A phenylalanine sits in a loop of the target, a Rieske domain-containing protein from Flavobacteriaceae, offering an aromatic ring among polar neighbors. An 88-residue minibinder was set against this surface, and each candidate added mutations to the incumbent, the best binder so far. All structures and outcomes here came from prediction, and none from experiment.

Target sequence: MKPYLYLFISLAFMACSKNSVDENCNFIPNIGVNESFNLVFEPFSRLSIGTSIYVPNYGYRGIFITNTGSGYVAFEATDPNHIPSPCSKLTLSGNNAICGCEDANTYNLFTGLPVNNSELRCRLKEYRAEKTGNTLRVYN

Starting binder: DEEFERELKKNLRFIERALKKLEASRNPDLKDYYDFFKDIKEFFDNIFSNPKRYENFRRYLPDRREREEYIQRFRSFERVFDRRMAAQ

Backbone model:
């Protein structure tokens, strides 16, 4: 048995990495999301290009949805850089999400990344968002 | 890695030009689009303010495939802007 067969298999695993989230960022309760929203009706009809909306009651503390023009991106409304607590809910401010805790961690709702503190360990928890016709499916 | 930074800076230059066009137009129907670009520019200005911030930013996207998808997300956005401006 040639040893580079094992090396080849190992390299294939490394090359197929899908892990974009630090494992220390998985403290948010994993409430499943599998919803289909109709873009014709409120509140989703307000999703014009370059806008973000907050949708309560899905995921752990709701979701933000942003129309990027080329598609949609969706994020959990809980600050991943805090152990879940009353203050760690994110609130919408334009195309940013702001943590209610004293540090006011702020995230861009197009990228899901911290705006003004790149020392933060975690990016926002992202949900998949796929448009088919007038239907936006958001799931994980 | 130098390629990713270079491509991201191309996207930032597009955003800066787009903001100038949006400011000059003073079209209130484009206010949401202007605010969206401003937020993205603030994000870019923060990560390029010093090398350590850029390196920390790159850490969020450790996979080369993910970095390429981010670049394409910005490029798709640029095409949408061009179409929107042509339609006004």
């Amino acid at each position: 048995m040639k040893p580079y067969l094992y090396l080849f298999i190992s390299l294939a695993f490394m090359a197929c990495s899908k892990n974009s989230v630090d494992e220390n960022c998985n403290f948010i309760p994993n409430i499943g999301v599998n919803e289909s929203f109709n873009l014709v009706f409120e509140p989703f009809s307000r999703l014009s290009i370059g806008t973000s909306i907050y949708v309560p009651n899905y995921g752990y503390r709701g979701i933000f949805i942003t129309n990027t023009g080329s598609g949609y991106v969706a994020f959990e409304a809980t600050d991943p850089n805090h152990i879940p607590s009353p203050c760690s809910k994110l609130t919408l401010s334009g195309n940013n999400a702001i943590c209610g805790c004293e540090d006011a961690n702020t995230y861009n709702l197009f990228t899901g990344l911290p705006v003004n503190n790149s020392e933060l360990r975690c990016r926002l928890k992202e949900y998949r968002a796929e448009k088919t016709g007038n239907t936006l499916r958001v799931y994980n | 890695d130098e390629e990713f930074e270079r491509e991201l800076k191309k996207n930032l230059r597009f955003i800066e030009r787009a903001l100038k066009k949006l400011e000059a137009s003073r079209n209130p129907d484009l206010k949401d689009y202007y605010d969206f670009f401003k937020d993205i520019k603030e994000f870019f200005d923060n990560i390029f303010s010093n090398p350590k911030r850029y390196e920390n930013f790159r850490r969020y996207l450790p996979d080369r495939r993910e970095r390429e998808e981010y670049i394409q997300r910005f490029r798709s956005f640029e095409r949408v802007f061009d179409r929107r401006m042509a339609a006004q």

The first candidate was Tyr60His/Asp63Glu/Phe77Tyr. The binder's Tyr60 lay against the target's Leu113, Pro114 and Leu120 through Cys122, hydrogen-bonding to nearby backbone. Asp63 had no steady partner, and Phe77 grazed target Thr68 and Ser70. The candidate scored below the incumbent and had no reliable pose. A smaller, more polar histidine may have covered that patch less well.

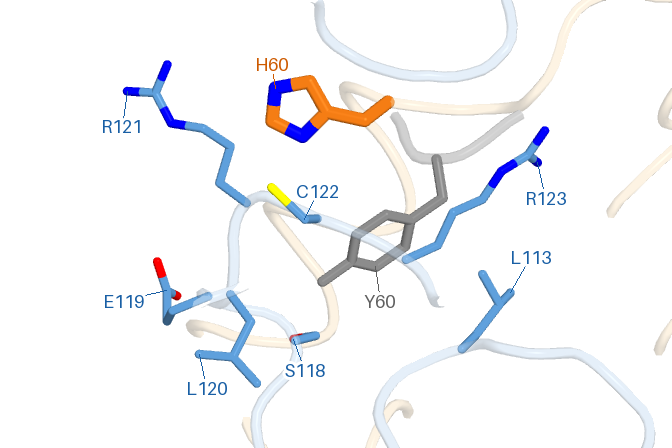
Tyr60His overlaid on the earlier pose near target Leu113 and Ser118 through Arg123, with the old side chain gray, the new one orange and the target blue. The close-ups each come from a single predicted structure, whose polar contacts are dashed; the discussion ignores those that don't recur across predictions.

Asp39Gln/Asn56Ala/Tyr60Arg changed the same tyrosine, along with binder residues hydrogen-bonded to the target's Asn95 (Asp39) and Glu119 (Asn56). Predicted affinity decreased sharply, and the binder's placement became uncertain. Arginine may have been unwelcome near target Arg121 and Arg123, and alanine could not replace the asparagine's bond.

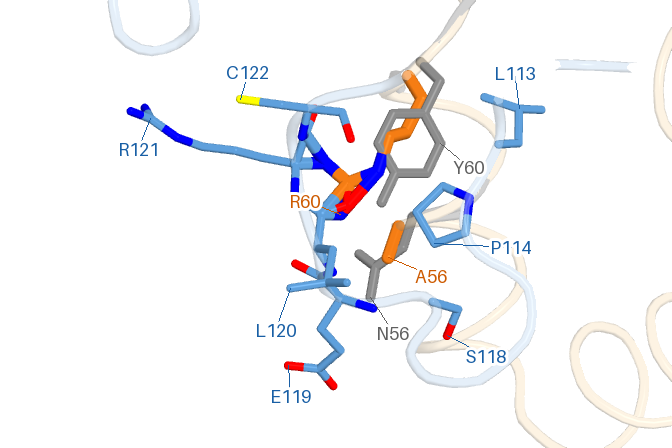
Tyr60Arg and Asn56Ala beside target Leu113, Pro114 and Ser118 through Cys122.

In Asn46Thr/Leu61Ser/Ser76Asp, the binder's Asn46 had bonded to the backbone of target Val115, while Leu61 and Ser76 only brushed target Arg123 and Ser70. The trio was predicted to impair binding. No dependable pose emerged to show why.

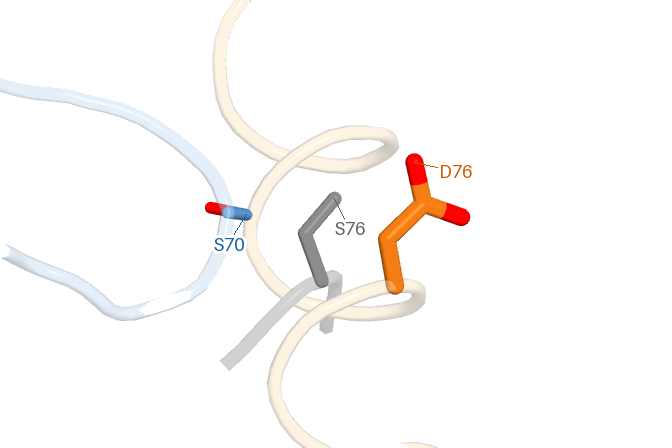
Ser76Asp overlaid on the earlier pose beside target Ser70.

Glu42Tyr/Tyr60Asp/Arg73Phe combined another change at 60 with replacing Glu42, which rested on the target's Val115, and Arg73, which gripped target Phe110 and formed a salt bridge with Glu126. It came out far behind in the prediction, without a settled pose. Losing that bridge and putting a charge against nonpolar surface were both plausible costs.

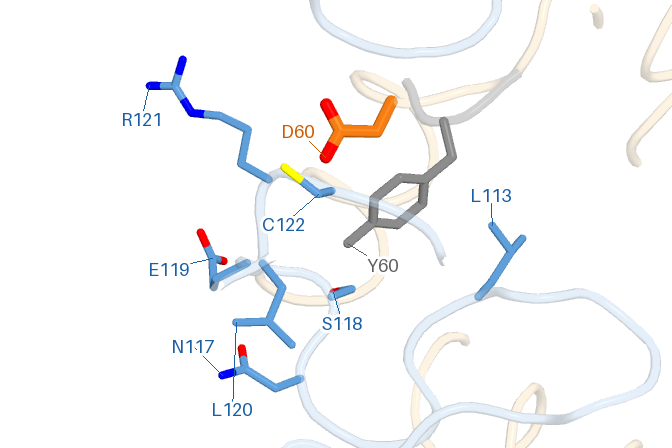
Tyr60Asp overlaid on the earlier pose near target Leu113 and Asn117 through Cys122.

Arg59Gln/Tyr60His/Tyr70Glu revisited histidine at 60. The binder's Arg59 had no lasting contact, whereas Tyr70 leaned on target Thr111 and bonded to its backbone. The modelled interaction got weaker and the pose was unclear, perhaps because both tyrosines gave way to smaller, more polar groups.

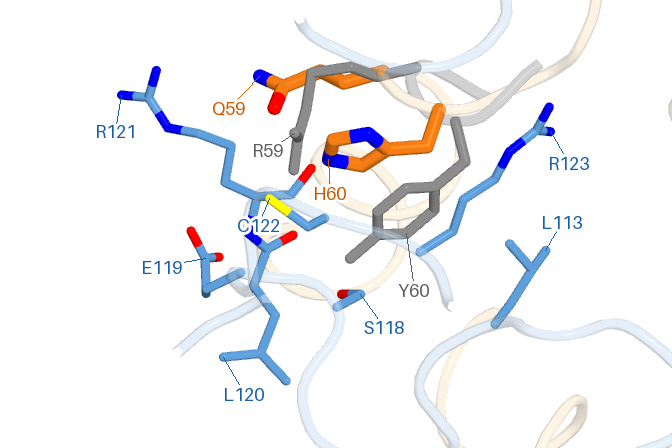
Tyr60His and Arg59Gln overlaid on the earlier pose near target Leu113 and Ser118 through Arg123.

Asp32Pro/Asp39Asn/Glu42Phe altered the binder's second helix, where the old residues met the target's Thr51, Asn95 and Val115, respectively. It was predicted to improve binding and became the incumbent. Asn39 hydrogen-bonded to target Asn96 and Asn108, Phe42 covered Val115, and Pro32 skimmed Ile49 and Gly50. The binder's Phe77 also settled onto target Ile49 and Thr68. An amide among amides and a ring on valine both made chemical sense, though neither was tested alone.

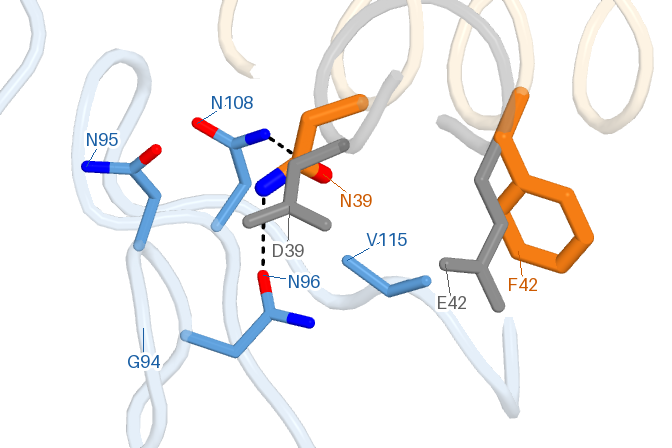
Asp39Asn and Glu42Phe with target Asn95, Asn96, Asn108 and Val115.

Next came Phe42Tyr/Tyr60Phe/Leu61Phe. The binder's Phe42 sat on target Val115, Tyr60 still bonded to the backbone of target Leu120, and Leu61 just reached target Arg123. The candidate scored far below the incumbent, with no trustworthy pose. Removing the hydroxyl at 60 or adding bulk next door might have contributed, but the cause stayed open.

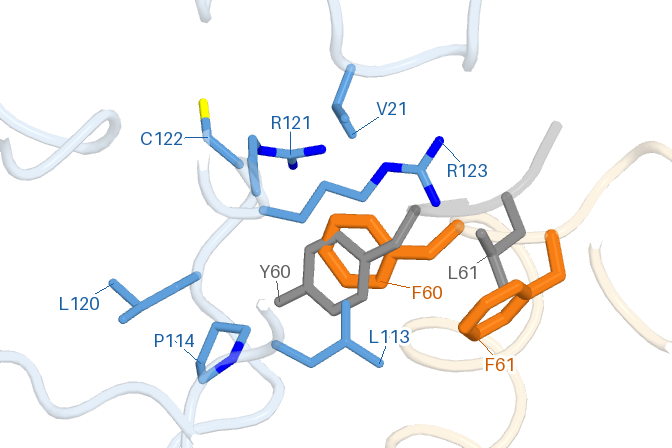
Tyr60Phe and Leu61Phe near target Leu113, Pro114 and Leu120 through Arg123.

Ile40Glu/Lys52Arg/Glu66Asp replaced an isoleucine against the target's Phe110, a lysine grazing its Glu119 and a glutamate paired with its Arg123. The modelled interaction got much weaker, leaving the pose unresolved. A carboxylate pressed against Phe110 was the likeliest culprit, since burying charge is costly.

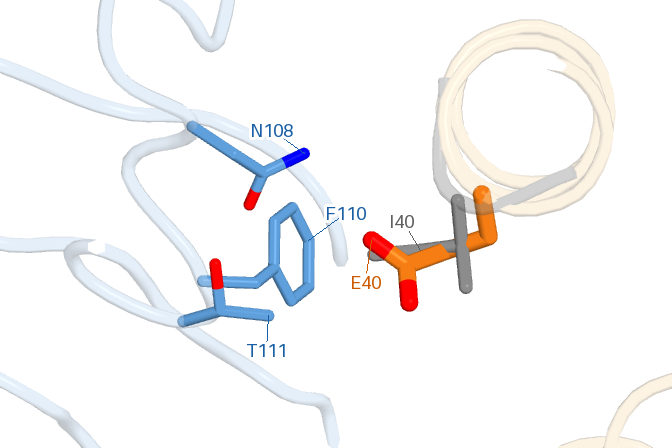
Ile40Glu overlaid on the earlier pose beside target Asn108, Phe110 and Thr111.

With Arg59Glu/Phe77His, the binder gave up a faint touch on target Leu120 and the phenyl ring lying on target Ile49 and Thr68. Predicted affinity decreased steeply, and no convincing pose remained. Histidine probably suited that nonpolar contact poorly, although the charge reversal could also have mattered.

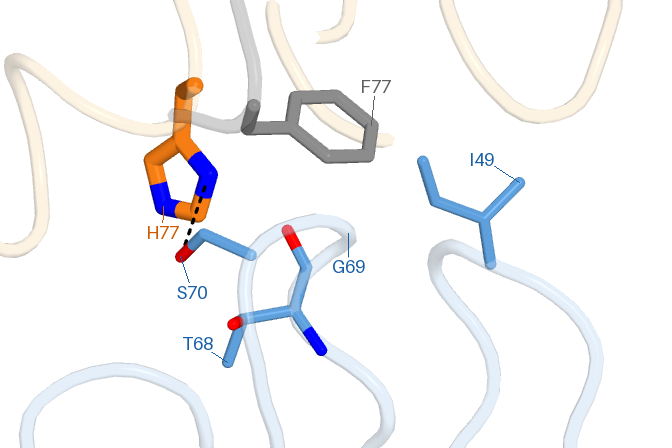
Phe77His near target Ile49, Thr68, Gly69 and Ser70.

Asn46Gln/Ser76Thr/Val80Thr followed. The binder's Asn46 now only skimmed target Val115 and Ser118, Ser76 brushed target Ser70, and Val80 nestled against target Ile49 and Gly69. This one came out behind in the prediction. Gln46 stayed marginal and Thr76 moved onto Ser70, but Thr80 loosened from its partners, suggesting that a methyl served better there than a hydroxyl.

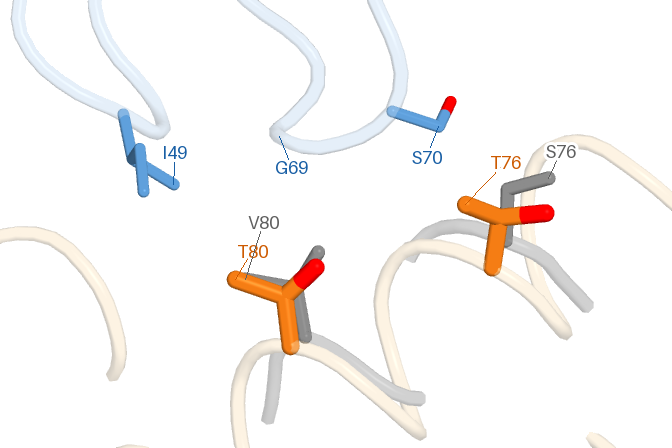
Val80Thr and Ser76Thr beside target Ile49, Gly69 and Ser70.

Pro32Arg/Asn46Lys/Glu66Arg put positive charges at two lightly engaged binder positions, near target Ile49 and Val115, and in place of the glutamate bridging to target Arg123. It was predicted to impair binding severely and could not be placed reliably. Trading the salt bridge for repulsion was a likely contributor.

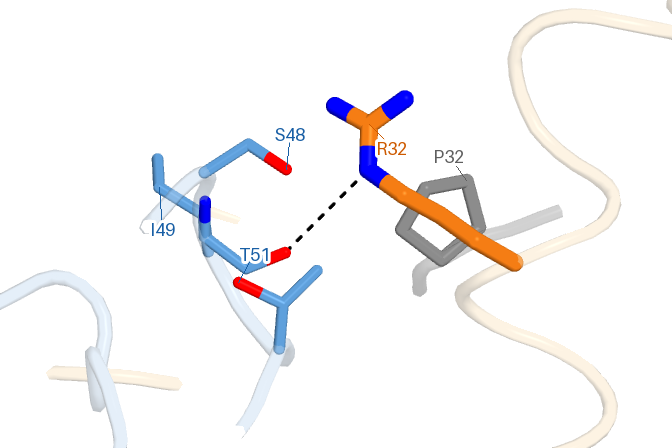
Pro32Arg near target Ser48, Ile49 and Thr51.

In Asn56Gln/Tyr60Met/Tyr70Leu, the binder's Asn56 had bonded to target Ser118 and Glu119, Tyr60 had spanned the patch around target Leu113, and Tyr70 had rested on target Thr111 and Leu113. Predicted affinity increased greatly, making this the incumbent. Gln56 bonded to the target backbone at Asn117 and Leu120, and Leu70 stayed on Thr111. Met60 retained most of the tyrosine's packing and its backbone bond to target Arg123, while the binder's Phe43 gained contact with target Asn108 and Val115. Flexible, nonpolar methionine may have fitted where histidine, charged residues and rigid phenylalanine had not, but every change at 60 came with others.

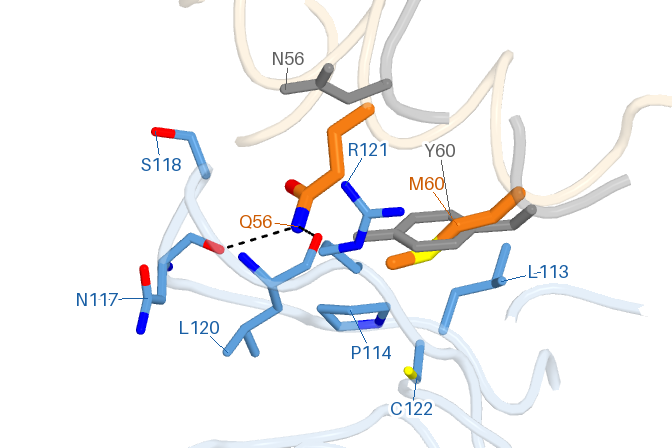
Tyr60Met and Asn56Gln with target Leu113, Pro114, Asn117, Ser118 and Leu120 through Cys122.

Phe43Gly/Glu66Asp/Phe74Leu shortened the binder's partner for target Arg123 and removed two rings: Phe43, on target Asn108, Thr111, Leu113 and Val115, and Phe74, on target Phe110 and Thr111. The result scored well below the incumbent. Asp66 kept the salt bridge and Leu74 still reached Phe110, but Gly43 hardly met the target, and the binder's Phe36, Asn39 and Ile40 lost contacts too. The missing ring at 43 had probably anchored that helix.

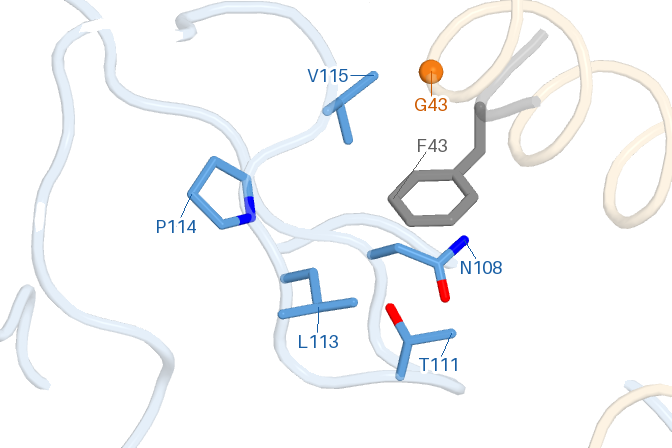
Phe43Gly near target Asn108, Thr111 and Leu113 through Val115.

Arg53Ala/Glu66Arg/Phe77Ile removed a hydrogen bond to the target's Pro114 backbone, the pairing with its Arg123, and a ring on its Ile49, Gly50 and Thr68. The modelled interaction got weaker. Ala53 and Ile77 made only glancing contacts, while Arg66 sat close to the like-charged Arg123. Thinner packing and repulsion could each have played a part.

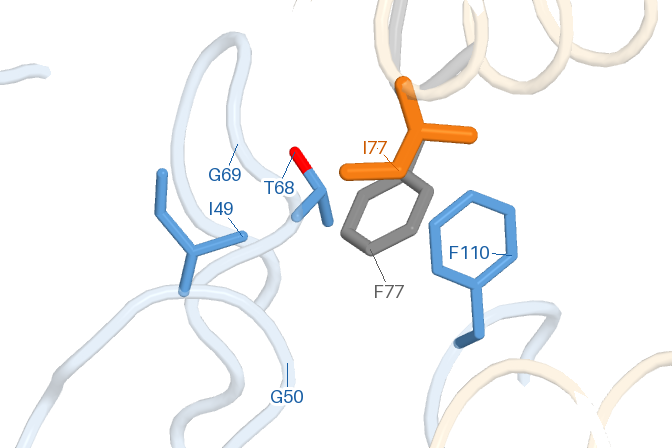
Phe77Ile among target Ile49, Gly50, Thr68, Gly69 and Phe110.

Asn46Tyr/Ser76Gly changed two binder residues that scarcely reached the target's Val115 and Ser70. It came out ahead in the prediction and took over as incumbent. Tyr46 lay across target Val115 and Asn116 and bonded to the backbone of Asn117 and Ser118. Gly76 remained peripheral, and the binder's Arg53 lost its contacts. Tyrosine probably drove the gain, offering both a ring and a hydroxyl, a pairing that threonine, glutamine and lysine lacked.

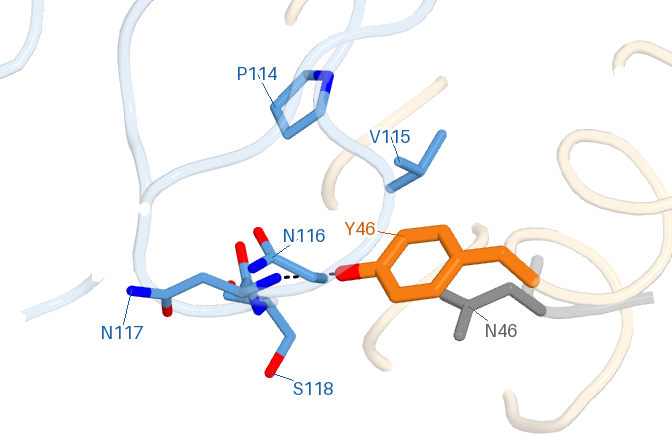
Asn46Tyr along target Pro114 through Ser118.

In Leu61Ala/Pro62Val/Arg73Ala, the binder's Leu61 had brushed target Leu113 and Arg123, and Pro62 had no steady contact. Arg73 had lain on target Thr68, Val73 and Phe110, bonding to the Phe110 backbone and pairing with Glu126. Predicted affinity decreased drastically, and the pose became doubtful. Losing the arginine was the simplest explanation, though a reshaped binder loop could have added to it.

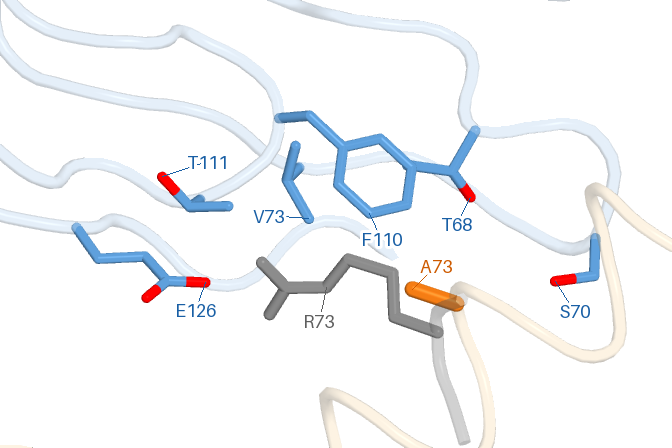
Arg73Ala overlaid on the earlier pose near target Thr68, Val73, Phe110 and Glu126.

The best design overall therefore carried Asp32Pro/Asp39Asn/Glu42Phe, Asn56Gln/Tyr60Met/Tyr70Leu and Asn46Tyr/Ser76Gly. It scored far above the start, with a confidently predicted interface.

Final binder: DEEFERELKKNLRFIERALKKLEASRNPDLKPYYDFFKNIKFFFDYIFSNPKRYEQFRRMLPDRREREELIQRFRGFERVFDRRMAAQ

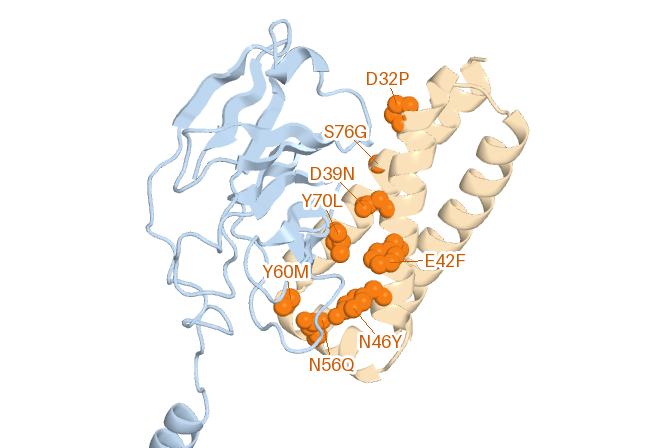
The final complex, with the target pale blue, the binder pale orange and side chains that differ from the start as orange spheres.

The predictions favored a broad nonpolar face. The binder's Phe36, Ile40 and Phe74 surrounded target Phe110, while Phe42, Phe43, Phe57, Met60 and Leu70 covered the stretch from target Thr111 to Val115. The binder's Phe77 and Val80 lay on target Ile49.

Around that face, they favored well-placed polar groups: an amide at binder position 39 for the target's asparagines, tyrosine at 46 and glutamine at 56 for its loop backbone, an acid at 66 for its Arg123, and arginine at 73 for its Glu126. With the caveat that mutations always came in groups, they argued against charge at 40 or 60, polar replacements at 77 or 80, positive charge at 66, and stripping the large side chains from 43 or 73.